Client: The target is Retrotransposon Copia-like N-terminal domain-containing protein, from Cannabis sativa.

Target sequence: MVQSQDQSTIVDDHHTTAPQANRPVNDNLSSPFFLSIGDHPGLMLVSTILNDNNYQSCKRGITMVLVAKNKIAFIDDSLPLPEISNPYLNSWLRCNNLVMSWLVNSVSQEIAQSIMYFDLAIDMWNDLAERFNKGNGPQIF

Starting minibinder: MKSIEEIVKDHEKIIDDFLKEQVKVQKKKGRPEKPVEIEFPDLGVSVPVSIKQYPLDNPENVEKVKRMIPVKLYLLLKEKENQ

Consultant: Every structure and outcome here is a computed prediction, not a laboratory measurement.

Client: Does V71F make this a better or a worse binder?

Consultant: Neither; predicted binding stays comparable. In the binder's second helix, Val71 rests against target Leu81 and Leu93. Phenylalanine keeps Leu81 and reaches Pro82, Glu83, Ile84 and Leu89 but gives up Leu93, apparently an even trade. The starting design remains the reference for comparison.

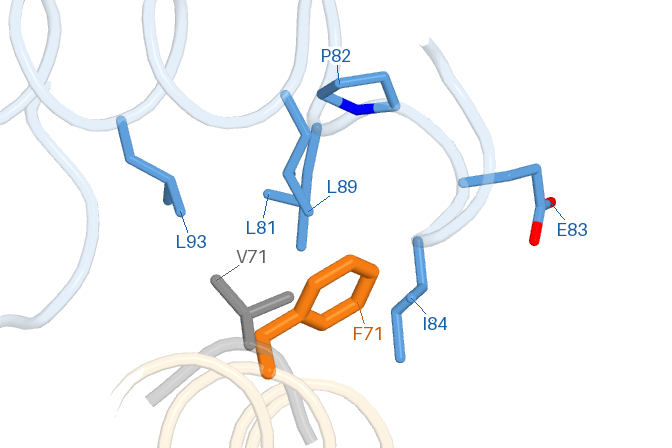
V71F, with the old side chain gray, the new one orange, and target residues including Leu81, Ile84 and Leu93 blue. In every panel, a dashed line is a polar contact in that particular model; the text counts only contacts that most of the models share.

Client: If the binder carried E63K, would binding get stronger?

Consultant: Yes, it is predicted to, and this mutant becomes the reference. Neither side chain at this second-helix position steadily touches the target, but binder Ser50 and Tyr54 gain hydrogen bonds to the backbones of target Tyr117 and Leu120, respectively. The charge reversal may suit the target's acidic surface.

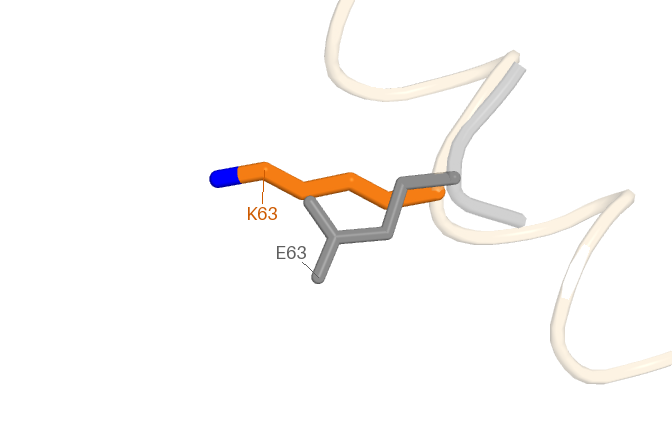
E63K, with no target residue near enough to draw.

Client: Would Q53Y be a step backward?

Consultant: Yes, modelled binding worsens. The binder's loop residue Gln53 hydrogen-bonds to target Ser114's backbone and lies against Tyr117 and Phe118. Tyrosine adds contact with Ile115 and a bond to Tyr117's backbone, but binder Tyr54 loses target Phe118 and Asp119. The ring may gain at its neighbor's expense.

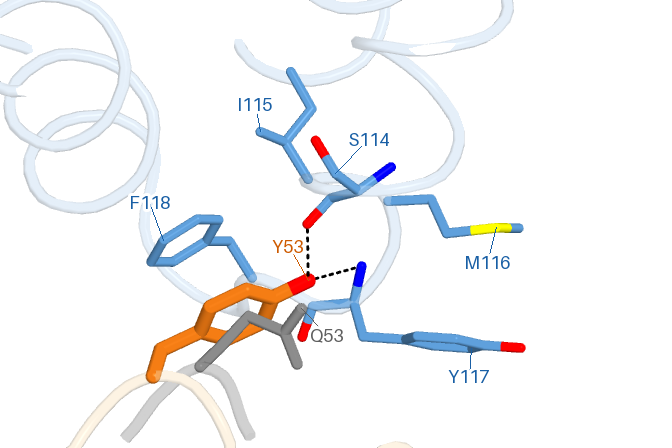
Q53Y beside target Ser114 through Phe118.

Client: Is the binder better or worse with S50M?

Consultant: Worse, by prediction, and it sits differently. Ser50, on the binder's second strand, hydrogen-bonds to target Tyr117's backbone. Methionine still touches Tyr117 but has no hydroxyl for that bond, which may explain the decline.

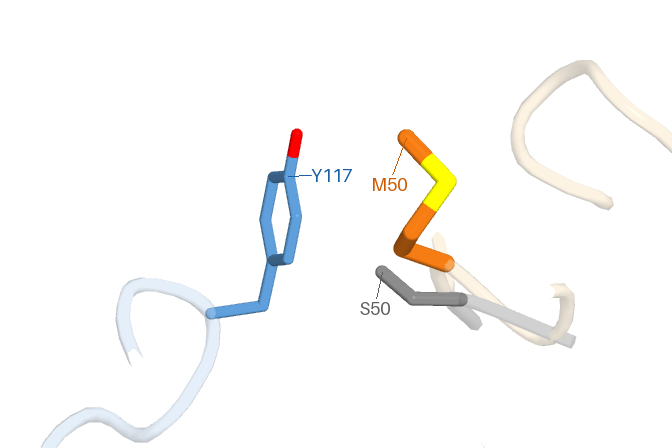
S50M near target Tyr117, with the old binder laid onto the new pose.

Client: Would P70K with Y74T strengthen binding?

Consultant: No, it is predicted to weaken greatly, with no reliable placement on the target. In the reference's second helix, Pro70 grazes target Ile84, while Tyr74 covers Ile84 and Leu89. Threonine may be too small for that hydrophobic patch, but the two substitutions cannot be judged separately.

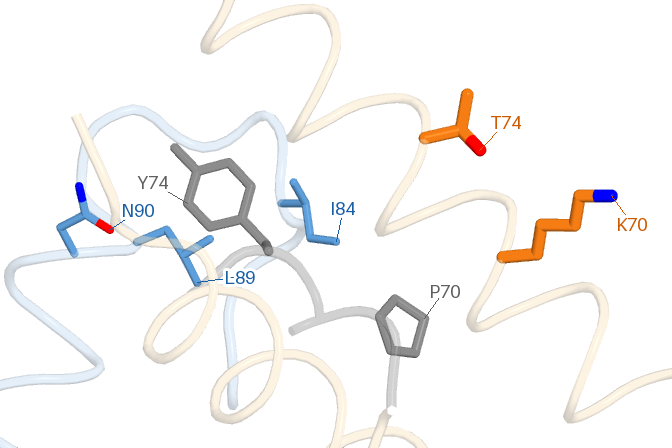
Y74T and P70K laid onto the earlier pose, near target Ile84, Leu89 and Asn90.

Client: Would Y54F with L75M set the binder back?

Consultant: Yes, computed binding worsens sharply. Binder Tyr54 hydrogen-bonds to target Asp123 and the backbones of Asp119 and Leu120; phenylalanine retains only contact with Phe118. At binder position 75, methionine keeps leucine's contact with target Leu93 and adds Asn90. The missing hydroxyl is the likelier cause, though it is not isolated.

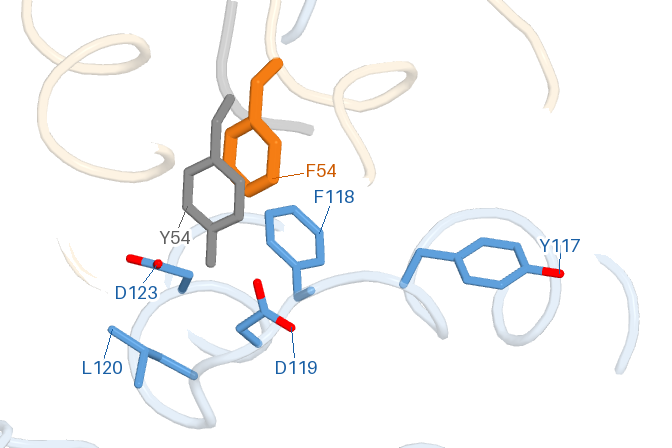
Y54F among target Phe118, Asp119, Leu120 and Asp123.

Client: Could you assess whether Y54W with M68Y makes a better or a worse binder?

Consultant: A far worse one in the prediction, with a shifted pose. Tryptophan touches target Asp123 without tyrosine's hydrogen bonds. In the binder's second helix, Met68 meets target Leu81, Asp119 and Leu120; tyrosine there bonds to Asp119 but loses Leu120. Either larger side chain could fit poorly.

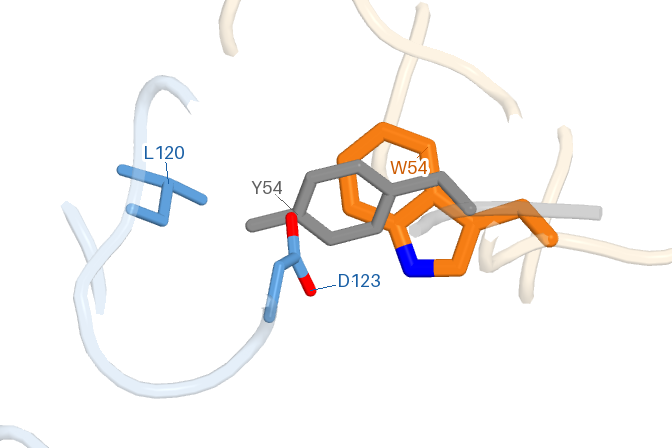
Y54W near target Leu120 and Asp123, with the old binder laid onto the new pose.

Client: If it carried K64R and M68A, would it bind more tightly?

Consultant: No, expect much weaker binding. Arginine preserves binder Lys64's salt bridge to target Asp123, whereas alanine loses methionine's contacts with Leu81 and Leu120. Lost hydrophobic packing is a plausible cause, although arginine may contribute.

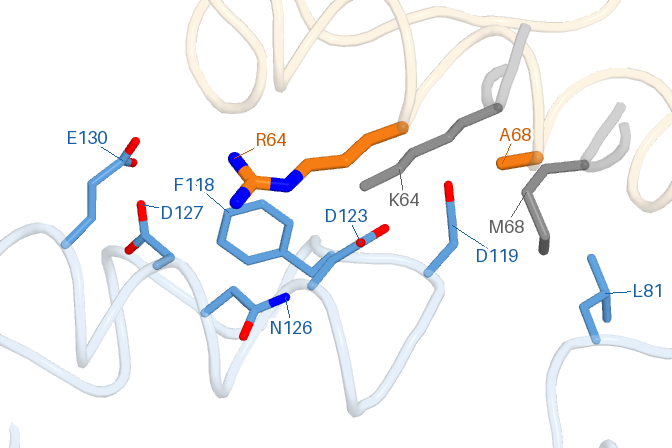
M68A and K64R with target residues including Leu81, Asp119 and Asp123.

Client: Would V8L with K64A be a step backward?

Consultant: Yes, a large predicted one. In the binder's first helix, leucine rests against target Ile84, which Val8 only brushes. Alanine, however, removes the salt bridge to target Asp123, and binder Glu5 loses Ile84. The missing charge may matter most, but the pairing leaves that open.

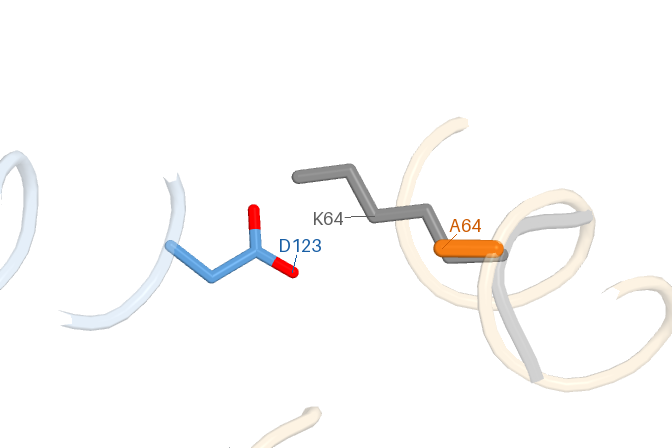
K64A beside target Asp123.

Client: Does P35A leave the binder better or worse?

Consultant: Worse, as modelled. The binder's loop residue Pro35 leans on target Tyr117. Alanine makes no lasting contact, and binder Ser50 loses Tyr117 too. Proline's rigid ring may both supply packing and steady the loop.

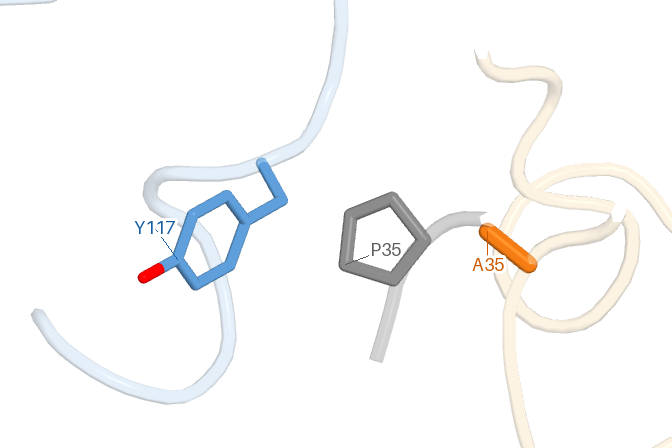
P35A beside target Tyr117.

Client: Would binding get stronger with R67K?

Consultant: No, it is predicted to stay about the same, so arginine stays. From the second helix, binder Arg67 hydrogen-bonds to the backbones of target Leu81 and Pro82. Lysine keeps the bond and packing at Leu81, suggesting the Pro82 bond is dispensable.

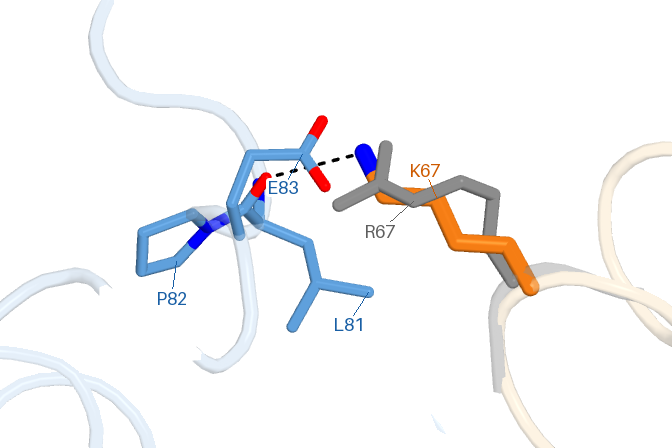
R67K beside target Leu81, Pro82 and Glu83.

Client: Would combining Q53H and R67K lose ground?

Consultant: Yes, computed binding worsens. Like tyrosine, histidine adds contacts with target Ile115 and Tyr117's backbone. Meanwhile binder Ser50 loses Tyr117, and Lys67 only skims target Leu81. Since R67K alone changes little, histidine is probably responsible, alone or through the combination.

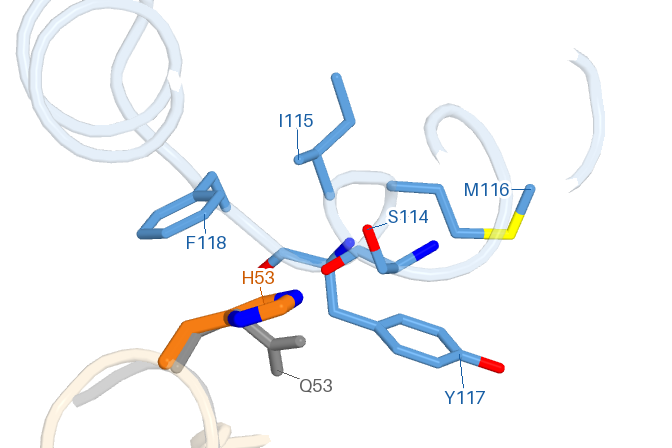
Q53H beside target Ser114 through Phe118.

Client: Is the V23L mutant a better or a worse binder?

Consultant: A better one, by prediction, so V23L joins E63K in the reference. Neither residue at this first-helix position keeps contact with the target, and binder Tyr54 even loses its bond to target Leu120. The contacts do not explain the gain.

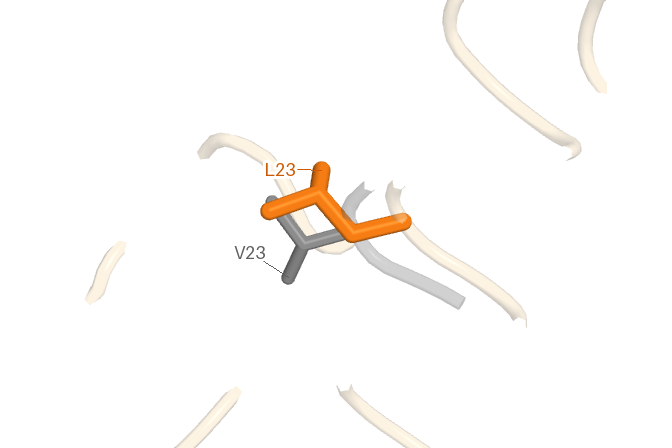
V23L, with no target residue near enough to draw.

Client: If the binder carried E81A, would it hold more strongly?

Consultant: No, expected binding is about the same, and the reference stands. This second-helix position has no steady target partner before or after. Binder Tyr54 regains its bond to target Leu120, without evident benefit.

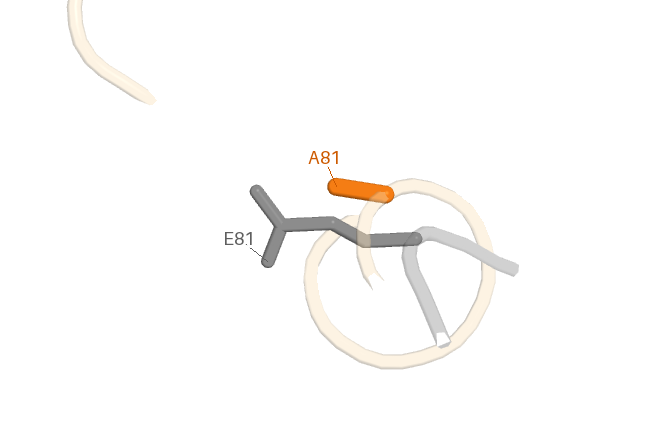
E81A, with no target residue close enough to show.

Client: Would V71I be a step backward?

Consultant: No, the prediction is more like standing still, so valine stays. Isoleucine touches the same target residues, Leu81 and Leu93. As with phenylalanine, extra hydrophobic bulk seems tolerated but unrewarded.

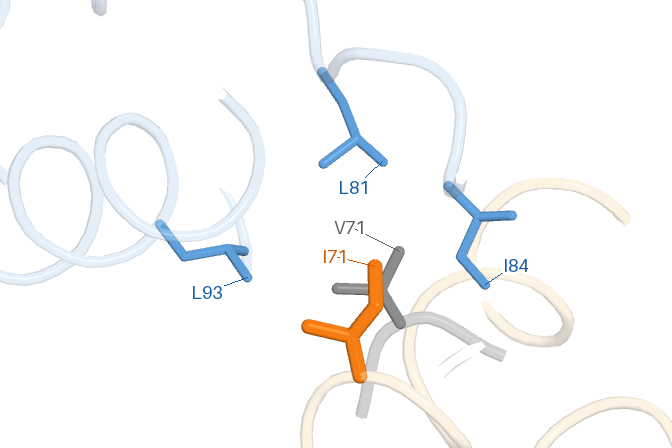
V71I among target Leu81, Ile84 and Leu93.

Client: Do R31M and Y54P together make a better or a worse binder?

Consultant: A far worse one, as computed, and the pose shifts. Binder loop position 31 has no stable target contact either way. Proline loses Tyr54's hold on target Phe118, Asp119 and Asp123. That loss probably dominates, although Tyr54 again does not change alone.

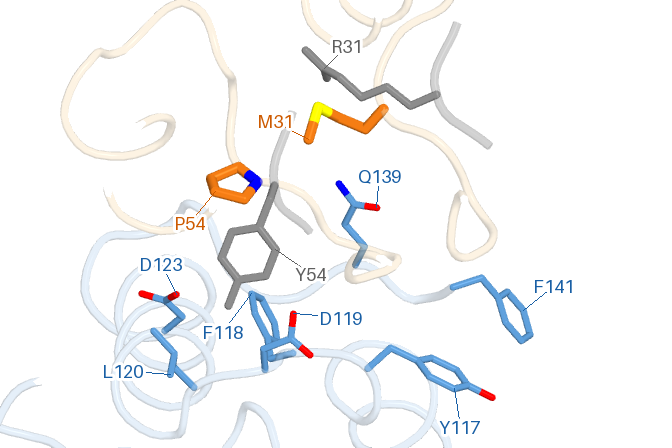
Y54P and R31M with target residues including Phe118, Asp119 and Asp123.

Client: Would K72I strengthen binding?

Consultant: No, it is predicted to weaken instead. Lys72, in the binder's second helix, forms a salt bridge with target Asp119; isoleucine merely touches it. The pose shifts, and binder Lys52 pairs with target Asp127 but approaches the like-charged Arg131, apparently too little compensation.

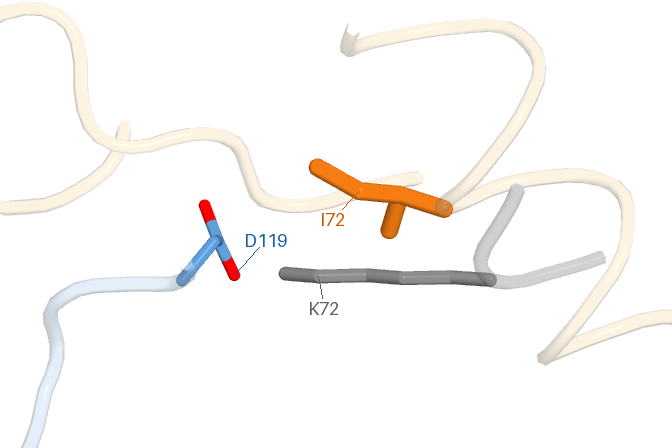
K72I beside target Asp119.

Client: Would S3T with P70S be a step backward?

Consultant: No, a predicted step forward, and both enter the reference. Binder position 3, in a loop, still lacks steady target contact, and serine, like Pro70, only grazes target Ile84. The pose shifts: binder Val8 gains target Ile84, binder Lys34 gains target Tyr117, and binder Ser50 moves from Tyr117 to Phe118. Removing proline may relax the second helix, but neither substitution can take sole credit.

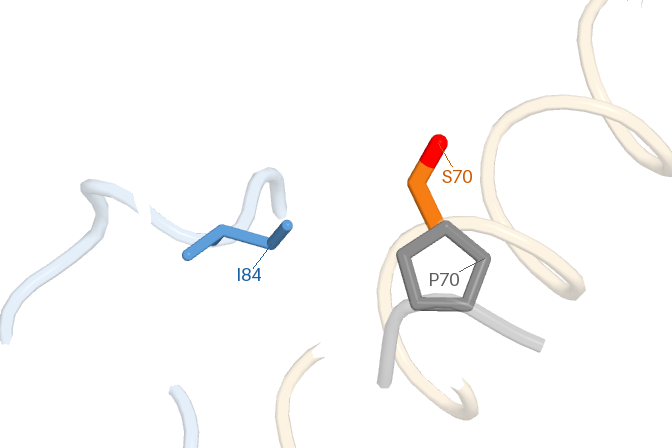
P70S beside target Ile84.

Client: Which design is best overall?

Consultant: The one carrying S3T, V23L, E63K and P70S. It is predicted to bind far better than the start, with a confidently modelled interface.

Final sequence: MKTIEEIVKDHEKIIDDFLKEQLKVQKKKGRPEKPVEIEFPDLGVSVPVSIKQYPLDNPENVKKVKRMISVKLYLLLKEKENQ

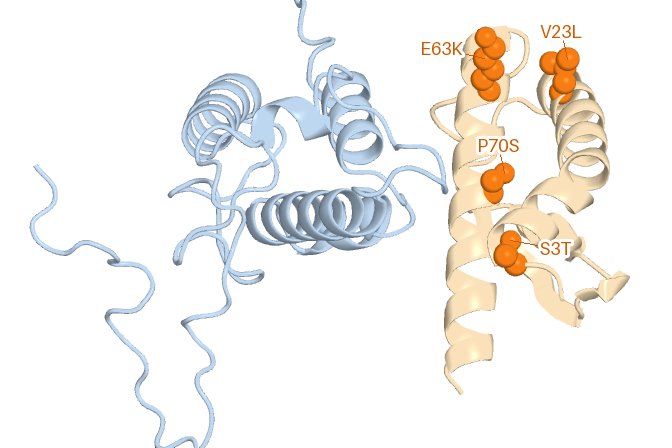
The whole final complex, with the target pale blue, the binder pale orange, and side chains that differ from the start as orange spheres.

Client: What does this target want from a binder?

Consultant: The predictions favor hydrophobic cover for target Leu81, Ile84, Leu89, Leu93 and Leu120, supplied by binder Met68, Val71, Tyr74 and Leu75. Valine is enough at 71. They also favor tyrosine at binder position 54, hydrogen-bonding to target Asp123, and proline at 35 against target Tyr117.

Positive side chains suit the target's acidic residues. In the final model, binder Lys72, Arg67, Lys52 and Lys64 pair with target Asp119, Glu83, Asp127 and Asp77, respectively, with Lys64 having left Asp123.

The predictions argue against aromatic rings at binder position 53, methionine at 50 and isoleucine at 72. Replacing Tyr54, Lys64, Met68 or Tyr74 also looks risky, though that evidence comes from paired substitutions. They favor keeping these contact residues and varying positions with little or no direct contact, where all the predicted gains arise.